A nanobody against a DUF952 domain-containing protein

The surface we are looking at belongs to a DUF952 domain-containing protein from the Terrabacteria group. Our nanobody covers a patch of strands and short helical stretches, where charged side chains lie among hydrophobic ones. Every structure and every verdict on binding here is a computed prediction, and none has been tested by experiment.

Here is the target: MKILHICAKDDWQQATARGEYLADSLENEGFIHCSRSEQVEKVANSFYVGLPGLVLLHIDADRLTAEVKWEAADGDEFPHIYGPINLDAVVEIEEFEPGEDGLFKYPS

And here is the starting nanobody: QVQLQESGGGLVQAGGSLRLSCAVSGIPSSSYVVYWYRQAPGKQRELVAIIFRNGLTSYADSAKGRFTISRDNTKNTVYLQMDNLKPEDTAVYYCNAIYNSEDYWGQGTQVTVSS

The predicted pose of the binder on its target:
């Protein structure tokens, strides 16, 4: 099953250098925030409006060594990764930039 | 059915170059991600470079600036160009393709860099 993570391109570059992906939320909240593809546009426009230099990590959840929990937030369920992301679980990346109005589009 | 075959390894002097190839058969071009790994004796296997289906690439620190991963979709082949080689680059290099959540591995090619 594929899940998506929004991050700065620079954070992805640091993950490849380190050999695993760590988000600030892992230390601060205990897990890494992810989304289904149909949730990504709303998440991006709620938390990332106007921010350039983002990528979407496409994560095959079946390849993760860390536990994935589907947890309730904002009237929906979101996948949370309770640990670092092993890089061989990231099967695709894409540049993720806002439009001229600062809003993201992500058709699902 | 699915086969990955690495080639291009060998013995080279420090500062030299090699181009590794990973020829892929049995899966369509542009439908899989390729990871290059390497493993030196007594060490854990480590990531070297990634090329994703859309052509975007990522590199480990040990490879950045010296190695280039690329893909020729007409030949269904992924390359690792290795420049300015150092003795610490000595390892068996493996290509790994991920297609539909399945791993496919080559048998590896030895790279030996002498000083």
């Amino acid at each position: 099953m594929k899940i998506l993570h929004i991050c700065a391109k620079d954070d992805w570059q640091q993950a490849t250098a380190r050999g695993e992906y760590l988000a600030d939320s892992l230390e601060n909240e205990g897990f890494i925030h992810c989304s289904r593809s149909e949730q990504v546009e709303k998440v991006a426009n709620s938390f990332y409006v106007g921010l350039p230099g983002l990528v979407l990590l496409h994560i095959d959840a079946d390849r993760l060594t860390a536990e994935v929990k589907w947890e309730a937030a904002d009237g929906d369920e979101f996948p949370h990764i309770y640990g670092p992301i092993n890089l061989d679980a990231v099967v695709e990346i894409e540049e993720f930039e806002p439009g001229e109005d600062g809003l993201f589009k992500y058709p699902s | 059915q699915v086969q990955l075959q690495e080639s291009g390894g060998g013995l080279v002097q420090a500062g030299g170059s090699l181009r590794l190839s990973c020829a892929v058969s049995g899966i369509p071009s542009s439908s899989y991600v390729v990871y290059w790994y390497r493993q030196a004796p007594g060490k854990q296997r480590e990531l070297v470079a990634i090329i994703f289906r859309n052509g975007l690439t990522s590199y480990a620190d040990s490879a950045k600036g010296r190695f280039t991963i690329s893909r020729d979709n007409t030949k269904n082949t992924v390359y690792l160009q290795m420049d300015n080689l150092k003795p610490e680059d000595t390892a068996v290099y493996y290509c790994n393709a991920i297609y539909n959540s399945e791993d496919y591995w080559g048998q590896g090619t030895q790279v030996t860099v002498s000083s």

Numbering runs sequentially along each chain, with no antibody scheme. At the start, the nanobody's CDR2 lies along the target's Val90 to Ile93, with Phe52 packed against that stretch. CDR1 meets the target's Leu87, Asp88 and Val90, and CDR3 reaches its Asp60 and Arg63. Each mutant is built on the best design so far and compared with it.

We begin with Y35F and I98Y. Tyr35, in CDR1, hydrogen bonds to the backbone of the target's Leu87 and Val90 and packs on Leu87 and Asp88, while Ile98, in CDR3, rests on the target's Arg63. The model says the pair strengthens the interface, so we keep both. Phe35 now packs on the target's Arg63 and Asp88. Tyr98 spreads across its Lys2, Asp60, Arg63 and Val91 and hydrogen bonds to Asp60. Elsewhere, the nanobody's Tyr37 engages the target's Asp88, while its Tyr59 and Ser101 lose hydrogen bonds. The tyrosine's broad reach is a plausible reason for the gain, but this mutant cannot divide the credit.

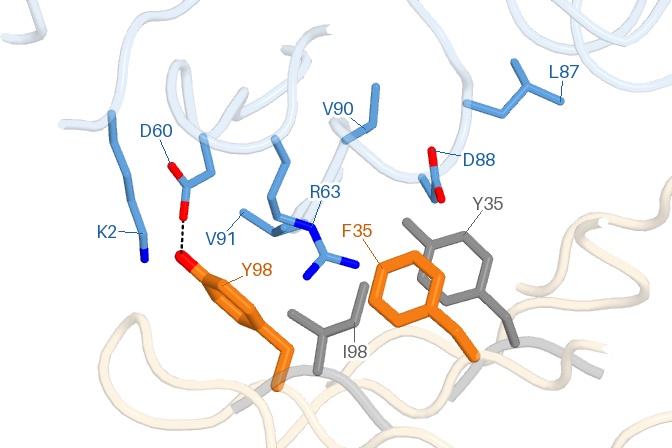
Y35F and I98Y near the target's Lys2, Asp60, Arg63, Asp88 and Val91, with old side chains gray, new ones orange and target residues blue. Each close-up shows one of several predicted models, with close polar atoms joined by dashes; the text follows the consensus of the predictions, so the two can differ.

Now take F35Y and Y98V, which put a hydroxyl back on the ring beside the target's Arg63 and Asp88 and shrink the side chain spanning its Lys2, Asp60, Arg63 and Val91. The predicted effect on binding is severely detrimental. The model cannot place this nanobody with confidence, so we have no contacts to read. Valine is probably too short to do the tyrosine's work, though position 35 may contribute.

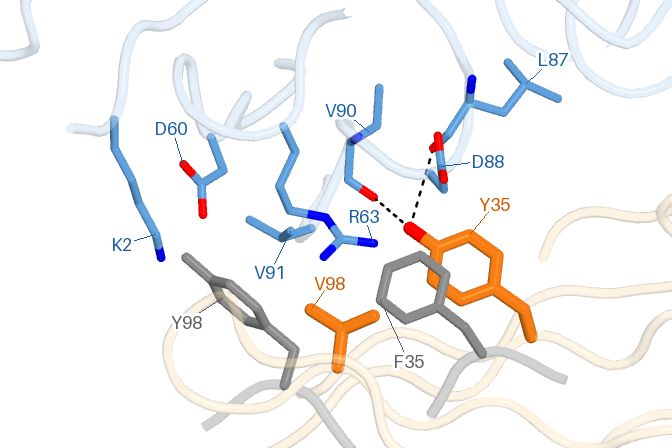
F35Y and Y98V among the target's Lys2, Asp60, Arg63, Leu87, Asp88, Val90 and Val91.

Next come Y98W and S101T, both in CDR3. Tyr98 holds the site we just described, and Ser101 only grazes the target's Lys2. Together they appear, in the prediction, to impair binding. Trp98 keeps the hydrogen bond to the target's Asp60 and the packing on Lys2, Asp60 and Val91, but leaves Arg63, which bonds to the nanobody's Tyr37 and Asn96 instead. Thr101 hardly reaches the target. Perhaps the larger ring fits less well, though we cannot rule out the threonine.

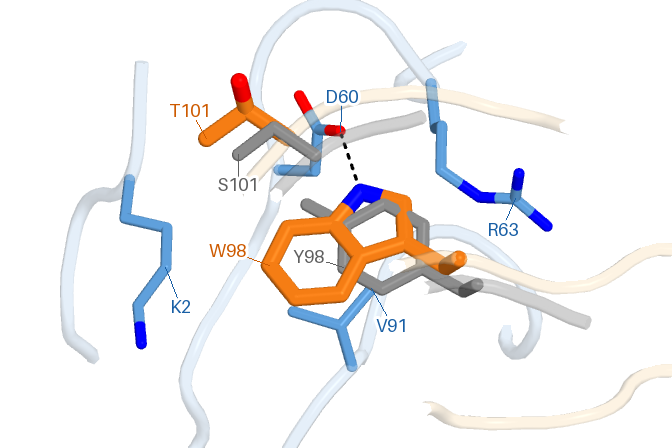
Y98W and S101T beside the target's Lys2, Asp60, Arg63 and Val91.

N54L and Y98R change two loops. Asn54, in CDR2, hydrogen bonds to the backbone of the target's Ile93, and Tyr98 to its Asp60. This combination appears highly detrimental to predicted binding, and no reliable pose emerges. Leucine's side chain cannot hydrogen bond, and arginine would bring positive charge close to the target's Lys2 and Arg63. Either could be responsible.

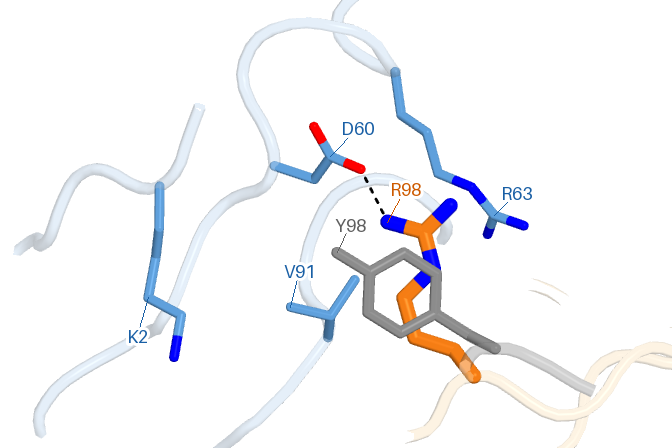
Y98R with the target's Lys2, Asp60, Arg63 and Val91.

Consider R53D with Y98F. Arg53, in CDR2, forms a salt bridge with the target's Glu92, and Tyr98 offers its hydroxyl to the target's Asp60. Swapped into the best design so far, these mutations impair modelled binding. Asp53 finds no lasting partner, as we might expect of an acid facing an acid. Phe98 still packs on the target's Asp60, Arg63 and Val91, but loses Lys2 and the hydrogen bond. New contacts from the nanobody's Val33, Tyr37 and Ile50 apparently do not make up for the two polar losses.

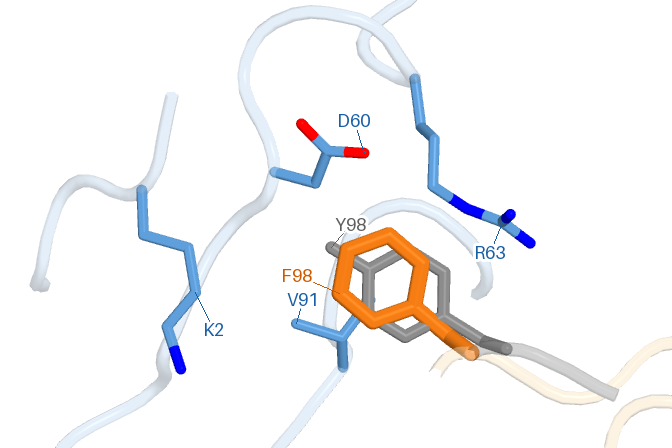
Y98F against the target's Lys2, Asp60, Arg63 and Val91.

Staying with CDR2, we try L56I and Y59F. Leu56 packs on the target's Ile93, and Tyr59 just brushes its Thr16. The model says the interface grows stronger, and both mutations go forward. Ile56 packs on the same Ile93, and Phe59 only skims the target's Thr16 and Ala17. These contacts do not explain the gain.

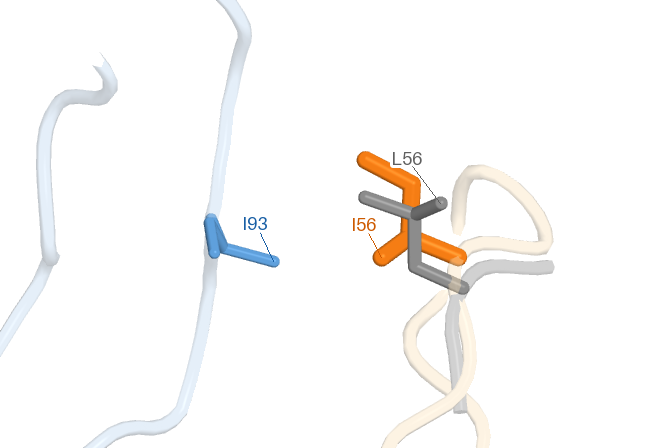
L56I next to the target's Ile93.

F59Y and Y98I each restore a starting residue, one at that light touch on the target's Thr16 and Ala17, the other at the broad site around its Asp60. The computed effect on binding is detrimental. Tyr59 regains a backbone hydrogen bond to the target's Thr16, and Ser101 its bond to Asp60, but Ile98 reaches only Arg63, and the nanobody's Tyr37 lets go of the target's Asp88. This largely reverses the contact changes of our first mutant with Phe35 still present, which suggests that Tyr98 drove them.

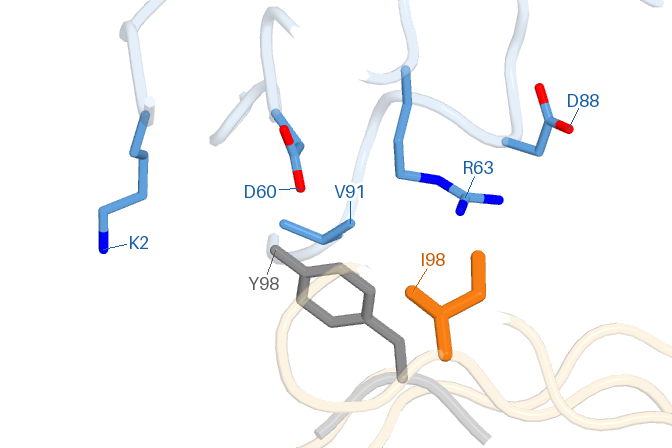
Y98I near the target's Lys2, Asp60, Arg63, Asp88 and Val91.

F59W and Y98R enlarge the ring that skims the target's Thr16 and again replace the tyrosine lying across its Lys2, Asp60, Arg63 and Val91. In the model, they appear to impair binding badly, leaving no trustworthy pose. Arg98 has now accompanied this result with different partners, so it is the natural suspect, although we have not seen it alone.

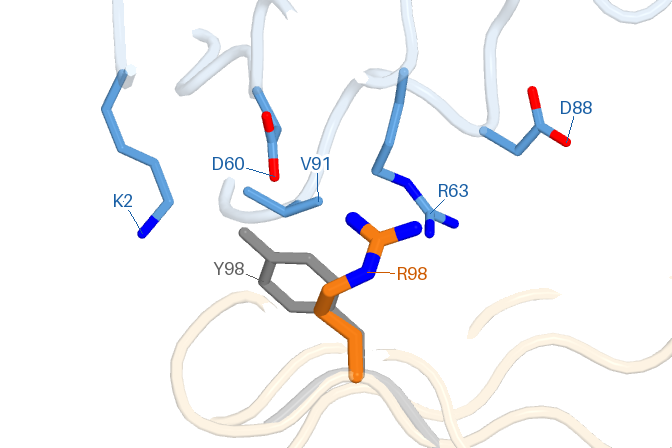
Y98R, laid onto the earlier design's pose, with the target's Lys2, Asp60, Arg63, Asp88 and Val91.

What about F59M by itself? Phe59 has only that faint contact with the target's Thr16 and Ala17. The mutation appears inconsequential for predicted binding, and we stay with phenylalanine. Met59 merely brushes Thr16, so this side chain probably carries little of the interface.

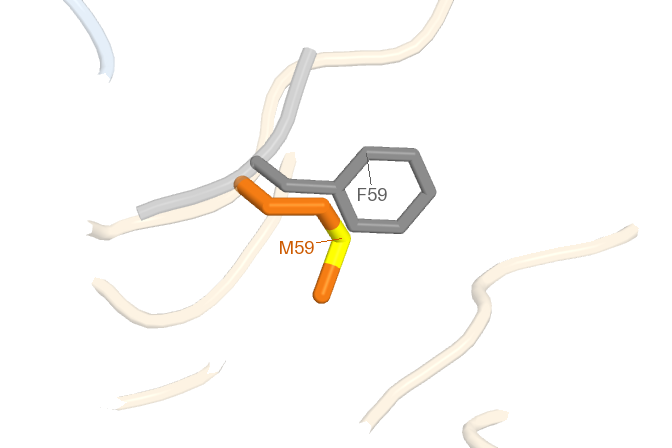
F59M, with no target residue close enough to be drawn.

Y98T, also alone, replaces the ring that covers the target's Lys2, Arg63 and Val91 and bonds to its Asp60. Introduced into the best design so far, it sharply impairs predicted binding, and the model finds no dependable pose. Here the loss belongs to position 98. Threonine has a hydroxyl too, but presumably lacks the length to deliver it and the surface to cover the site.

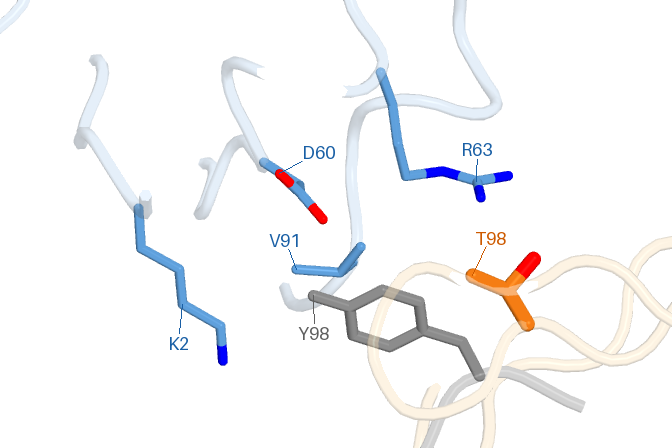
Y98T facing the target's Lys2, Asp60, Arg63 and Val91.

Further along CDR3, D103K reverses the charge of an aspartate that forms a salt bridge with the target's Arg63. The model says this greatly weakens the interface, and it cannot settle on a placement. The likely reason is that an attraction to Arg63 has become a repulsion.

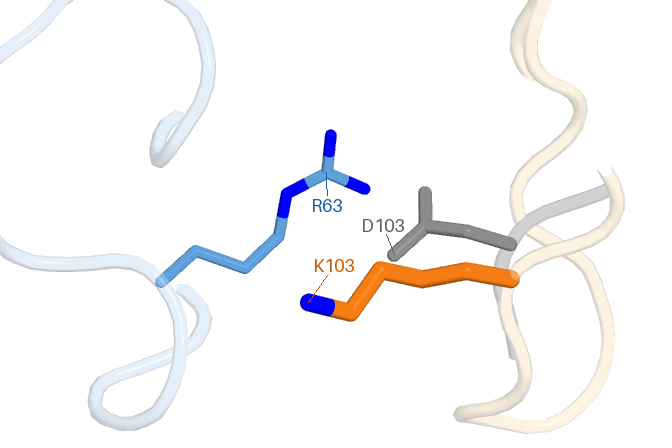
D103K beside the target's Arg63.

Now we pair F35Y with N54L. Phe35 packs on the target's Asp88, and Asn54 bonds to the backbone of its Ile93. The expected effect on binding is strongly detrimental. Tyr35 packs on the target's Arg63 and Asp88 and hydrogen bonds to the Val90 backbone, whereas Leu54 holds no stable contact. Since the tyrosine gains contacts, losing the asparagine's bond is the easier explanation, but the two are not separated.

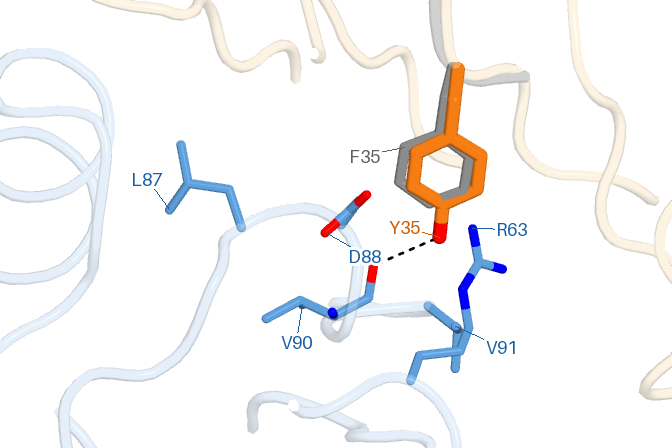
F35Y near the target's Arg63, Leu87, Asp88, Val90 and Val91.

F35H changes only that ring against the target's Asp88. In the prediction, it appears to impair binding severely. His35 scarcely meets Asp88, the nanobody's Tyr37 loses its hydrogen bond to that residue, and Tyr98 stops packing on the target's Lys2 and Asp60. A smaller, more polar ring seems unable to support its neighbors as phenylalanine does.

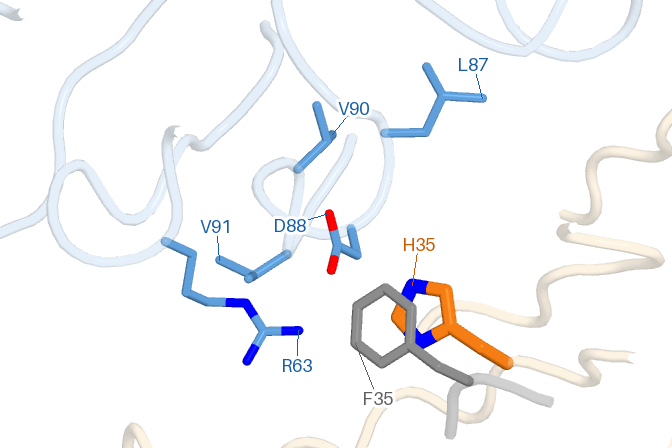
F35H with the target's Arg63, Leu87, Asp88, Val90 and Val91.

Back in CDR2, S58T adds a methyl group to a serine that hydrogen bonds to the target's Trp12 and packs on its Thr16. It appears beneficial to modelled binding, so we carry it forward. Thr58 keeps the packing on Thr16 but drops the hydrogen bond. The nanobody's Phe52 also leaves the target's Trp12, while Tyr37 gains a hydrogen bond to the target's Arg63. A small shift in seating may be responsible, though the contacts give no clear answer.

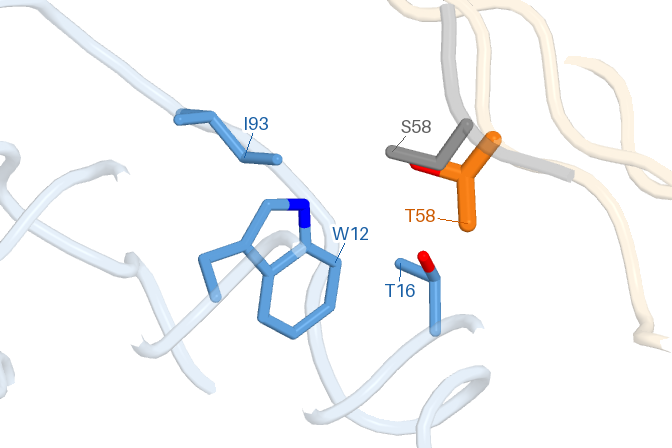
S58T among the target's Trp12, Thr16 and Ile93.

I56L and F59I alter the side chain packed on the target's Ile93 and the one grazing its Thr16. Placed in the best design so far, they leave predicted binding about the same, and we do not adopt them. Leu56 and Ile59 make the same contacts as their predecessors. Either branched side chain seems to serve at position 56, so we should not credit the earlier gain to isoleucine alone.

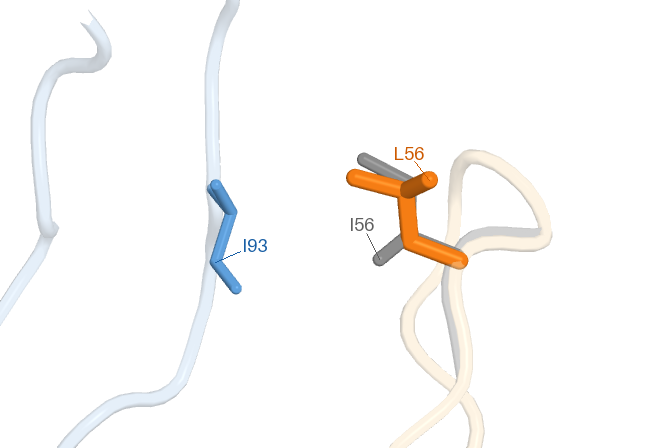
I56L against the target's Ile93.

S101E puts an acid in place of the CDR3 serine that lightly touches the target's Lys2. The model says the interface stays much as it was, and the serine remains. Glu101 packs on Lys2 without forming a salt bridge, and that extra contact apparently adds little.

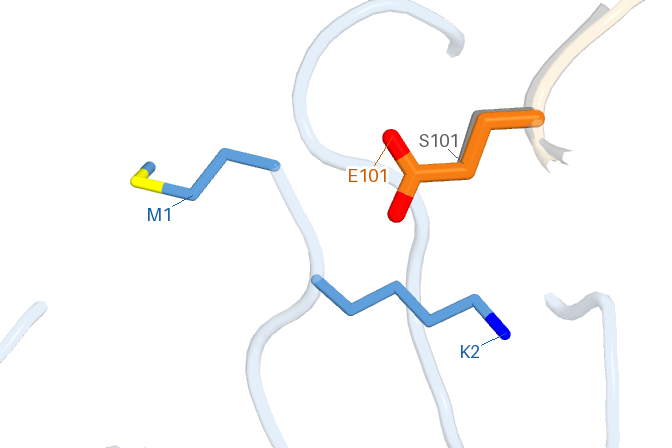
S101E near the target's Met1 and Lys2.

The best design overall carries Y35F, L56I, S58T, Y59F and I98Y. It has a confidently modelled interface and is predicted to bind far better than the start.

Here is its sequence: QVQLQESGGGLVQAGGSLRLSCAVSGIPSSSYVVFWYRQAPGKQRELVAIIFRNGITTFADSAKGRFTISRDNTKNTVYLQMDNLKPEDTAVYYCNAYYNSEDYWGQGTQVTVSS

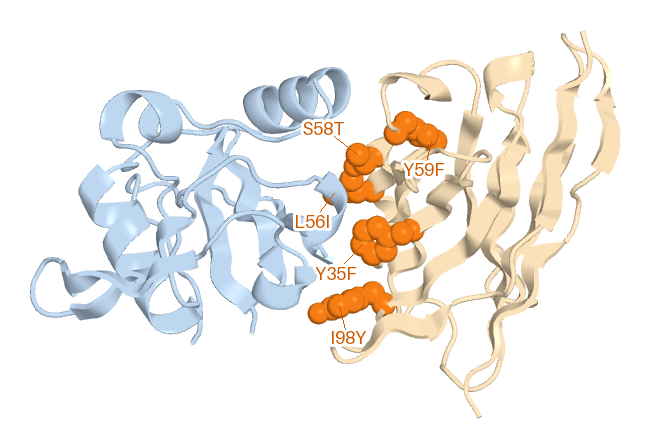
The whole final complex, with the target pale blue, the nanobody pale orange and side chains that differ from the start as orange spheres.

So what does this target want? The predictions favor tyrosine at nanobody position 98, with a ring to cover the target's Lys2, Arg63 and Val91 and a hydroxyl to reach its Asp60. They favor an acid at 103 opposite the target's Arg63, and phenylalanine at 35, with the framework's Tyr37 bonding to the target's Arg63 and Asp88 and Leu47 packing on Asp88.

Along the target's Val90 to Ile93, the favored design keeps Phe52, which was never varied, and isoleucine or leucine at 56. It also keeps Arg53 for the salt bridge and Asn54 for the backbone hydrogen bond, though both were changed only alongside other mutations. Threonine is preferred to serine at 58, against the target's Thr16, while positions 59 and 101 allow some freedom. Above all, the predictions warn against a short side chain at 98, histidine at 35, and positive charge at 103 or, probably, 98, where it would face the target's Arg63.